# Side-chain replacements in a minibinder for an anti-sigma factor antagonist

The target was an anti-sigma factor antagonist from Pseudonocardiaceae.

Target sequence: MTQSRTVGGGTPPVDVPARIPPSAVQDHPGVDGFRITVDHAPHRRCAMREETGVPEPSAALASVQVDRSDGVVVLRVSGELDASSADELARPLKSALVDGVRGVVVDLTQVRFLGSAGLESLVTGSKRADGLGVPLLVVAVGRAVLRPIEATGLTAVFTLAETLEEALGRI

Starting binder sequence: PSPFIRRLERAIREGDFAELSRLIQAIDRALVAPPDAEPNEDGFSFASLSPDEFRIVEAGLEAYRQRMLEILNQ

Modelled complex:
Amino acid sequence: MTQSRTVGGGTPPVDVPARIPPSAVQDHPGVDGFRITVDHAPHRRCAMREETGVPEPSAALASVQVDRSDGVVVLRVSGELDASSADELARPLKSALVDGVRGVVVDLTQVRFLGSAGLESLVTGSKRADGLGVPLLVVAVGRAVLRPIEATGLTAVFTLAETLEEALGRI
Amino acid sequence: PSPFIRRLERAIREGDFAELSRLIQAIDRALVAPPDAEPNEDGFSFASLSPDEFRIVEAGLEAYRQRMLEILNQ
């Protein structure tokens, strides 16, 4: 007498949390098509950088350029925002979000990877901005930045713009 | 389930958000990697997930989202 158990052999000994909803219907091609990102073709990261004696910035995978004009602070972020580099955004963003600032823009146009630590910095900044009554806008275009925001369900948390000029016009 | 998935399940169950954040970062890297890429440094790739493992990945993303919303509401 056999039990109508699934094939896979191993009964799952893990007690999967009972509260895991099937999270929306994942039969949608966009979600199932993780492979669909093929077109984002490998950008050459290359060997060349290893030989270039680029000075400073020591281990940071990301950099932030801060521009201040007319009471607006613009943070232009480049590179990869992961756990090792998120502080490069978090520190100047916290410094920019103070009383008396008319608005802050985080420009992610040159970001090649936005990981969870970078998202956390933006969420923390959004909370701080809201508490101060300071507008915070995020320039986000392209899949490297928009996809992580969408995958975590945070699209409505941020005020998104497609260009820096658009963001500045809305302050 | 793979060792990565077992770590993820544990992090979700125990509410270990530092570990969850790190594992989510590995998932995020796989989302932007070429589809035929080797598993990343934490041994994760979408290429070989079973349906059960995929659901655990979804649960991890949802748990992470809930944490971010809690930060917003504190």

All structures and effects described here came from computational prediction, not measurement, and may not reflect real binding.

## 1. L31Q + L69Y

L31Q + L69Y was predicted to weaken binding relative to the starting design, which remained the reference. In the binder, Leu31 of helix 2 had grazed target Phe34 and Arg147, and Leu69 of helix 3 had grazed target Leu154 and Val157. The variant could not be placed reliably, so the cost of the polar amide could not be separated from that of the bulky ring.

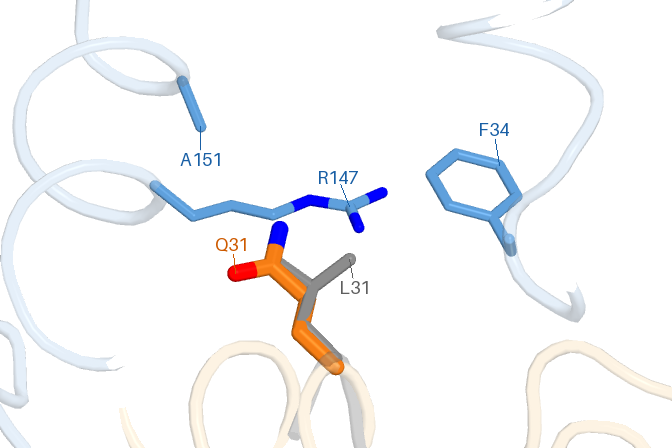
L31Q on the reference pose near target Phe34, Arg147 and Ala151, with the old side chain gray, the new one orange and target residues blue. Throughout, dashed lines are the polar contacts of just the one model drawn; the description keeps to bonds found in a majority of the models.

## 2. F46G

With F46G, computed binding went down. Phe46, in a binder loop, had only brushed target Phe34, yet the glycine variant had no dependable pose. So small a contact hardly explained the loss; the ring may also have steadied the loop, which glycine would make more flexible.

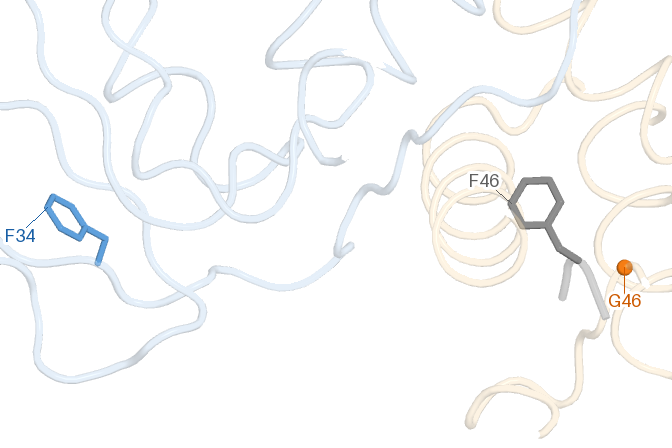
F46G beside target Phe34.

## 3. V32P + Y64F

Predicted affinity fell with V32P + Y64F, and the pair was discarded. Binder Val32 had lightly touched target Phe113, while binder Tyr64 had packed against target Ser116 and hydrogen-bonded to its backbone. Proline can distort a helix and phenylalanine lacks the hydroxyl, but the uncertain placement left either explanation open.

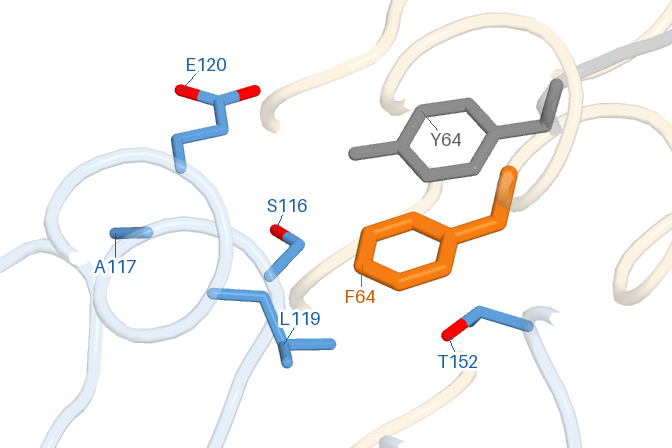
Y64F among target Ser116, Ala117, Leu119, Glu120 and Thr152.

## 4. A59F

A59F was expected to hurt binding. Ala59, in binder helix 3, had made no persistent target contact, and with phenylalanine there the complex was not confidently modelled. The contacts offered no explanation, and the starting design stayed the reference.

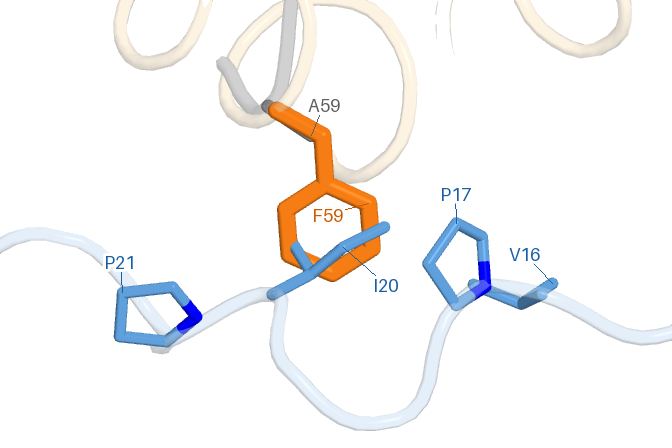
A59F on the reference pose near target Val16, Pro17, Ile20 and Pro21.

## 5. L31V + F46L

The variant L31V + F46L lowered predicted affinity and was dropped. Both binder residues had lain at the fringe of target Phe34, with Leu31 also near target Arg147. The replacements were smaller but still hydrophobic. No trustworthy pose emerged, so preserving hydrophobicity at both sites was apparently not enough.

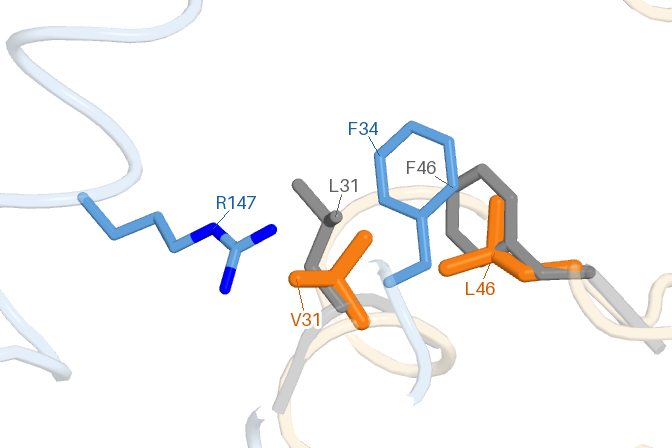
L31V + F46L on the reference pose near target Phe34 and Arg147.

## 6. S21R

With S21R, predicted affinity rose sharply, and this variant became the reference. Ser21, in binder helix 2, had offered a backbone hydrogen bond to target Ser116. Arginine instead packed against target Glu120 and formed a salt bridge with it, suggesting that a long hydrogen-bond donor reached a carboxylate that serine could not.

The pose shifted, and binder Leu72 gained packing on target Ser126. Binder Gln25 lost its hydrogen bond to the target Ala83 backbone, and binder Arg29 its salt bridge to target Asp82.

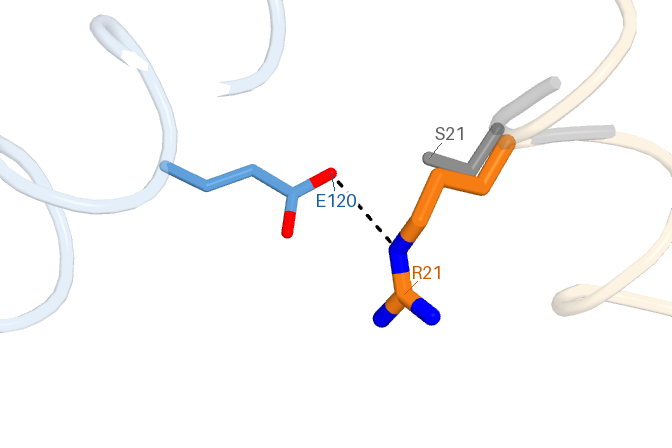
S21R beside target Glu120, with the old binder laid onto the new pose.

## 7. P34V

P34V was predicted to weaken binding and was not retained. Neither proline nor valine at this binder loop position contacted the target steadily, so the effect was probably indirect, perhaps through a looser backbone. In the shifted pose, binder Arg21 traded packing on target Glu120 for Ser116 and Ala117, and binder Ile24 also met target Ser116.

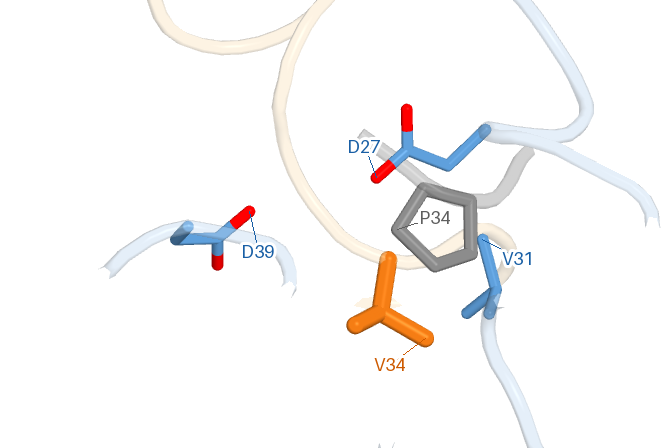
P34V near target Asp27, Val31 and Asp39, with the old binder laid onto the new pose.

## 8. L31W + F46S

Under L31W + F46S, computed binding dropped steeply. In the reference, binder Leu31 had packed on target Ala151, while binder Phe46 had no lasting target contact. The variant lacked a credible pose. Tryptophan may have crowded the interface, or serine may have unsettled the loop, as the earlier loss with F46G would suggest.

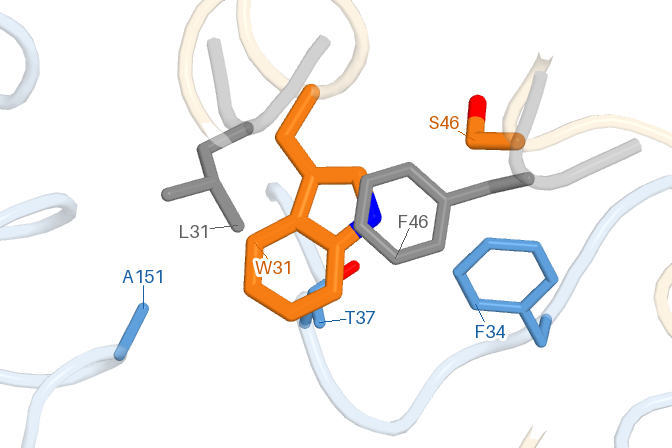
L31W + F46S on the reference pose near target Phe34, Thr37 and Ala151.

## 9. Q25F + L72Y

Q25F + L72Y was expected to hurt binding greatly, and the reference was unchanged. Binder Gln25 had only skimmed the target, whereas Phe25 packed on target Ala83, Ser116 and Ala117. Binder Tyr72 kept the leucine's contacts with target Ser126, Lys127 and Val157 and added a hydrogen bond to Asp130, but gave up Val123.

As the pose moved, binder Leu69 reached target Leu154 and binder Arg29 left target Phe113. The new contacts may have been outweighed by poorer seating on the hydrophobic surface, although neither ring could be blamed individually.

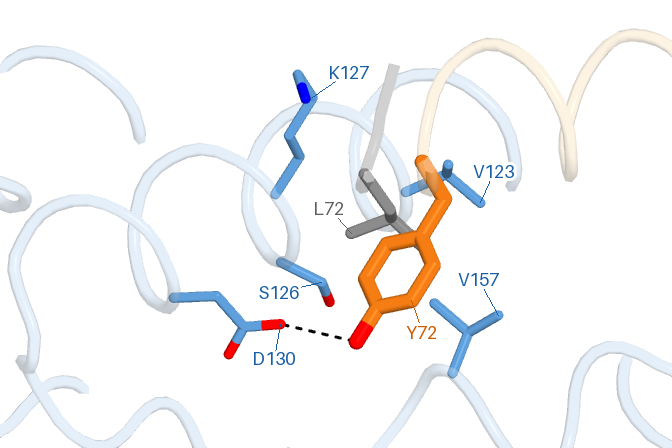
L72Y among target Val123, Ser126, Lys127, Asp130 and Val157.

## 10. R21S + M68L

R21S + M68L produced a large fall in predicted affinity and was set aside. The first replacement removed the salt bridge to target Glu120. The second put a branched side chain where the binder's flexible Met68 had fitted against target Glu120, Val123 and Leu154. The variant could not be positioned with confidence. Since the starting design had docked with Ser21, Leu68 may have added to the cost of the reversion.

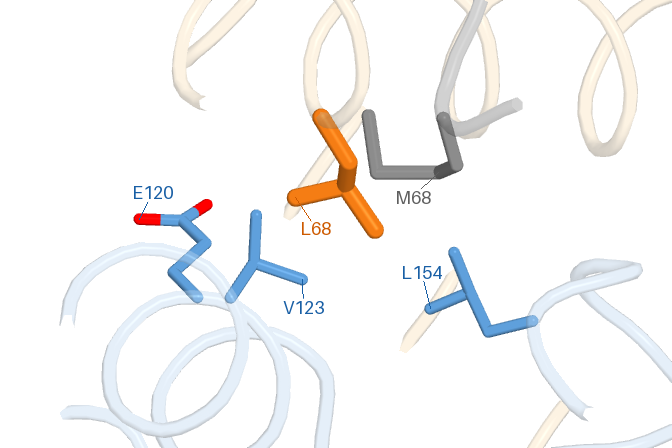
M68L against target Glu120, Val123 and Leu154.

## 11. D28L + A33Q

D28L + A33Q was predicted to strengthen binding greatly and was adopted as the reference. Asp28, in binder helix 2, had hydrogen-bonded to target Ser116 while lying against Phe113 and Gly115. Leucine surrendered those bonds, kept the packing on Phe113 and Gly115, and extended it to target Pro148 and Thr152. This largely nonpolar patch plausibly suited a hydrocarbon better than a carboxylate, which is costly to strip of water.

In the binder loop, Ala33 had grazed target Asp39, and Gln33 made no steady contact. The shifted pose brought binder Ile24 onto target Ser116 and binder Leu31 onto target Arg147. Leu28 was the likelier contributor, but it was never tested alone.

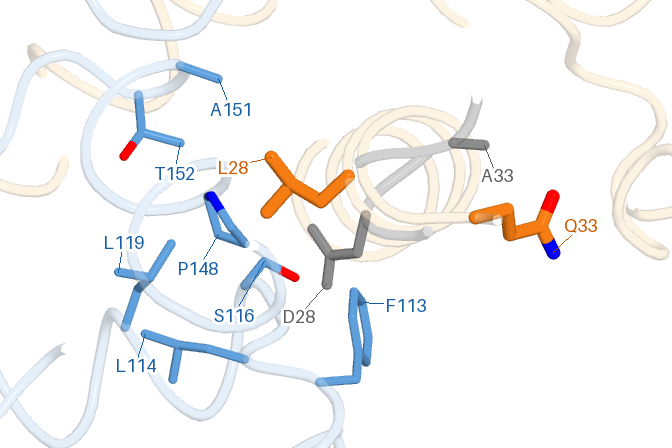
D28L + A33Q near target Phe113, Ser116, Pro148 and Thr152, with the old binder laid onto the new pose.

## 12. V32L + Y64F

Computed binding went up with V32L + Y64F, and both replacements were carried forward. Binder Val32 had packed on target Phe113 and Pro148; in a shifted pose, the longer leucine lay against target Arg143, Ala144 and Arg147, with a backbone hydrogen bond to Arg143. Binder Phe64 lost the tyrosine's hydrogen bond but still packed on target Ser116, Leu119 and Thr152. Binder Arg21 gained packing on target Ser116 and Ala117.

The hydroxyl therefore appeared dispensable here. This cast suspicion on the proline in variant 3, although the reference had changed in between.

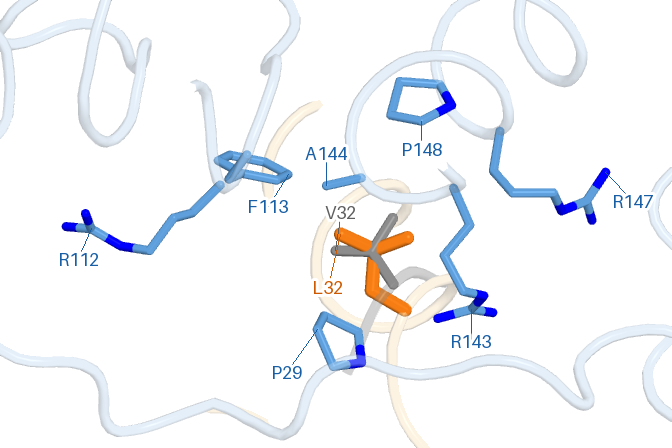
V32L near target Phe113, Arg143, Ala144, Arg147 and Pro148, with the old binder laid onto the new pose.

## 13. Q25E + L31E

Q25E + L31E left predicted affinity about level and was not kept. Binder Glu25 still packed on target Asp82 and Phe113, but lost the glutamine's hydrogen bond to the Ala83 backbone and put a like charge beside Asp82. Binder Glu31 exchanged packing on target Arg147 for a salt bridge and added a backbone hydrogen bond to Arg143. Attraction and repulsion may have cancelled. The pose also moved, separating binder Phe54 and Leu61 from target Ile20.

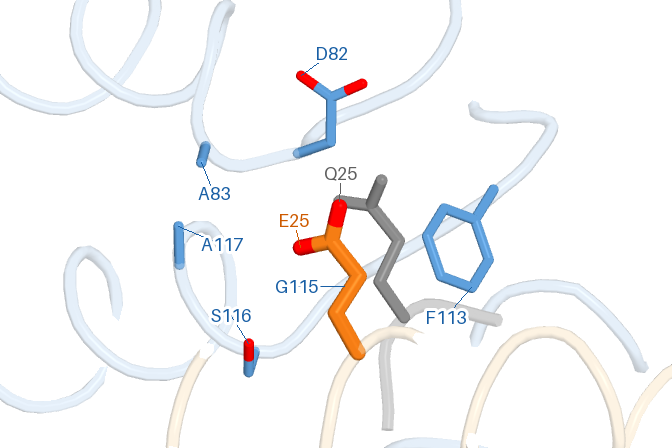
Q25E near target Asp82, Ala83, Phe113 and Ser116.

## 14. R29V + A59F

With R29V + A59F, computed binding barely changed, and the reference stood. Valine at binder position 29 kept the packing on target Phe113 but forfeited salt bridges to Glu80 and Asp82. Binder Phe59 found a contact that alanine had lacked, on target Val16. The altered pose lost the bond from binder Gln25 to target Ala83 and the packing of binder Leu61 on target Ile20. Either the salt bridges mattered little or the new ring compensated.

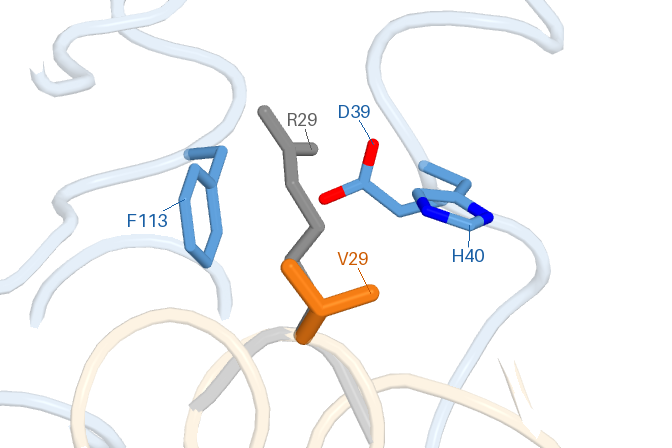
R29V near target Asp39, His40 and Phe113, with the old binder laid onto the new pose.

## 15. L32K + A59L

L32K + A59L was expected neither to help nor to hurt, and was not adopted. Binder Lys32 left the leucine's site on target Arg143, Ala144 and Arg147, instead packing on Phe113 and hydrogen-bonding to the Arg112 backbone. Binder Leu59 just reached target Pro22, while binder Leu61 slipped off target Ile20 as the pose changed. Position 32 seemed able to use either of two neighbouring surfaces.

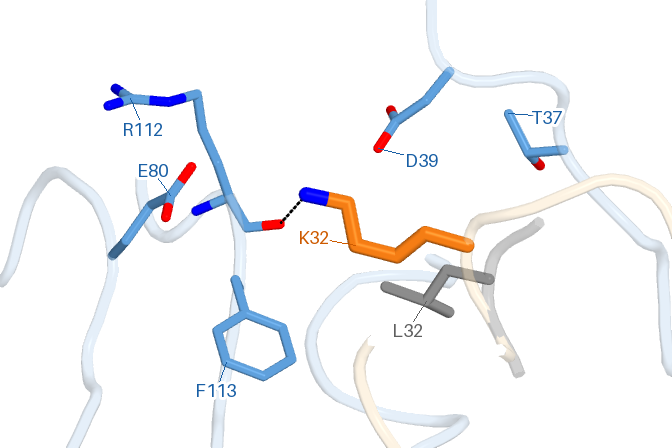
L32K near target Glu80, Arg112 and Phe113, with the old binder laid onto the new pose.

## 16. R21Q + L31F

Predicted affinity held steady with R21Q + L31F, so the reference was retained. Binder Gln21 preserved the arginine's contacts with target Ser116 and Ala117 and replaced the Glu120 salt bridge with a hydrogen bond. Binder Phe31 moved from target Arg147 to Ile20 and Ala151, adding a backbone hydrogen bond to Arg143, and binder Leu28 gained packing on target Ser116. Unless the ring masked a loss, reaching Glu120 mattered more than carrying a charge.

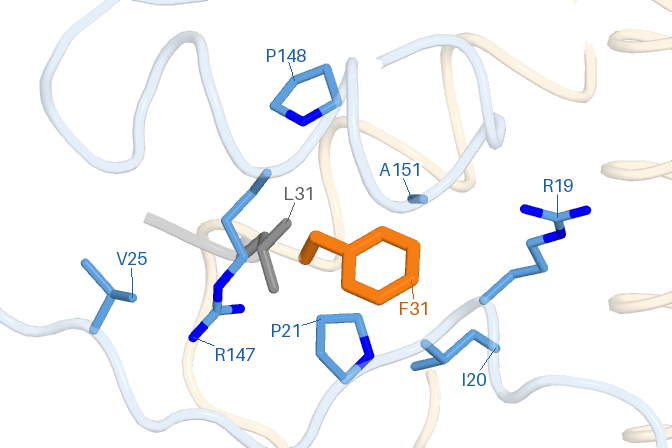
L31F near target Ile20, Arg147, Pro148 and Ala151.

## 17. L31H + Q74R

L31H + Q74R made no appreciable difference to computed binding and was not taken forward. Binder His31 packed on target Arg147, as leucine had, and added hydrogen bonds to it. At the binder's C-terminus, Arg74 kept the backbone hydrogen bond to target Lys127, an interaction needing no particular side chain. Binder Phe54 lost its contact with target Ile20.

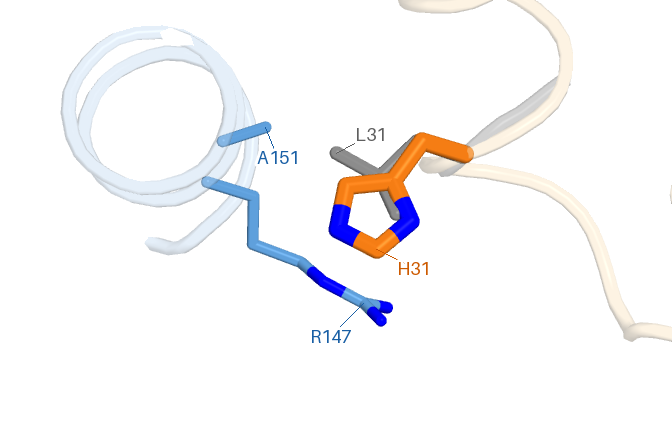
L31H near target Arg147 and Ala151, with the old binder laid onto the new pose.

## 18. A59I + L69K

For A59I + L69K, predicted affinity was essentially unchanged, and the reference was kept. Neither new side chain in binder helix 3 engaged the target steadily; Ala59 had not either, and Leu69 had only brushed target Val157. A shift in pose removed binder Leu32's backbone hydrogen bond to target Arg143 and the packing of binder Phe54 and Leu61 on target Ile20, suggesting that these contacts were secondary.

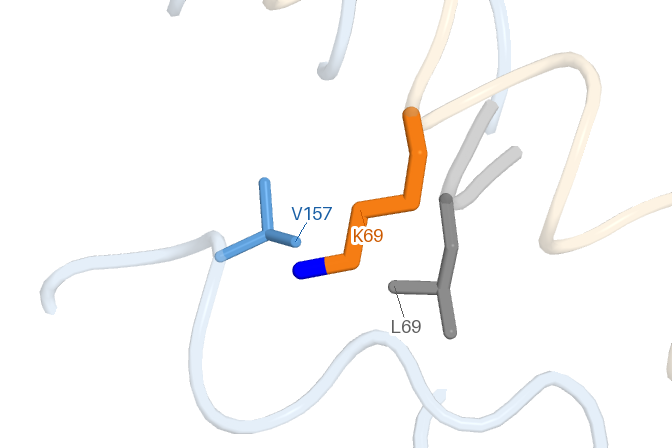
L69K beside target Val157.

## The final design and the target's preferences

The best design was variant 12, carrying S21R + D28L + V32L + A33Q + Y64F. Its predicted affinity was far above that of the starting design, and its interface was confidently modelled.

Final binder sequence: PSPFIRRLERAIREGDFAELRRLIQAILRALLQPPDAEPNEDGFSFASLSPDEFRIVEAGLEAFRQRMLEILNQ

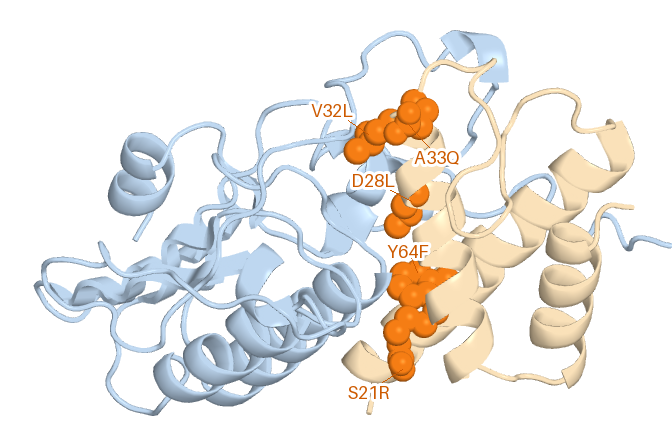
The final complex, with the target pale blue, the binder pale orange and the side chains that differ from the start as orange spheres.

Along binder helix 2, the predictions favored a long hydrogen-bond donor at position 21 to reach target Glu120, the only gain traced to a single replacement. They also favored leucine at 28, against target Phe113, Gly115, Pro148 and Thr152, and leucine at 32, near target Arg143 and Arg147, although both arrived with other replacements and lysine appeared acceptable at 32. Binder Gln25 and Arg29 complemented the acidic edge around target Asp82, but neither proved indispensable.

Along helix 3, the favored face was hydrophobic: binder Phe64 on target Leu119 and Thr152, and binder Met68, Ile71 and Leu72 around target Val123. Binder positions 31, 59 and 69 tolerated varied chemistry once these contacts were in place, without a predicted gain.

The predictions argued against serine at binder position 21 and against removing the loop residues Pro34 or Phe46. On the weaker evidence of paired replacements, they also disfavored proline at 32, leucine at 68, and aromatic rings placed together at 25 and 72.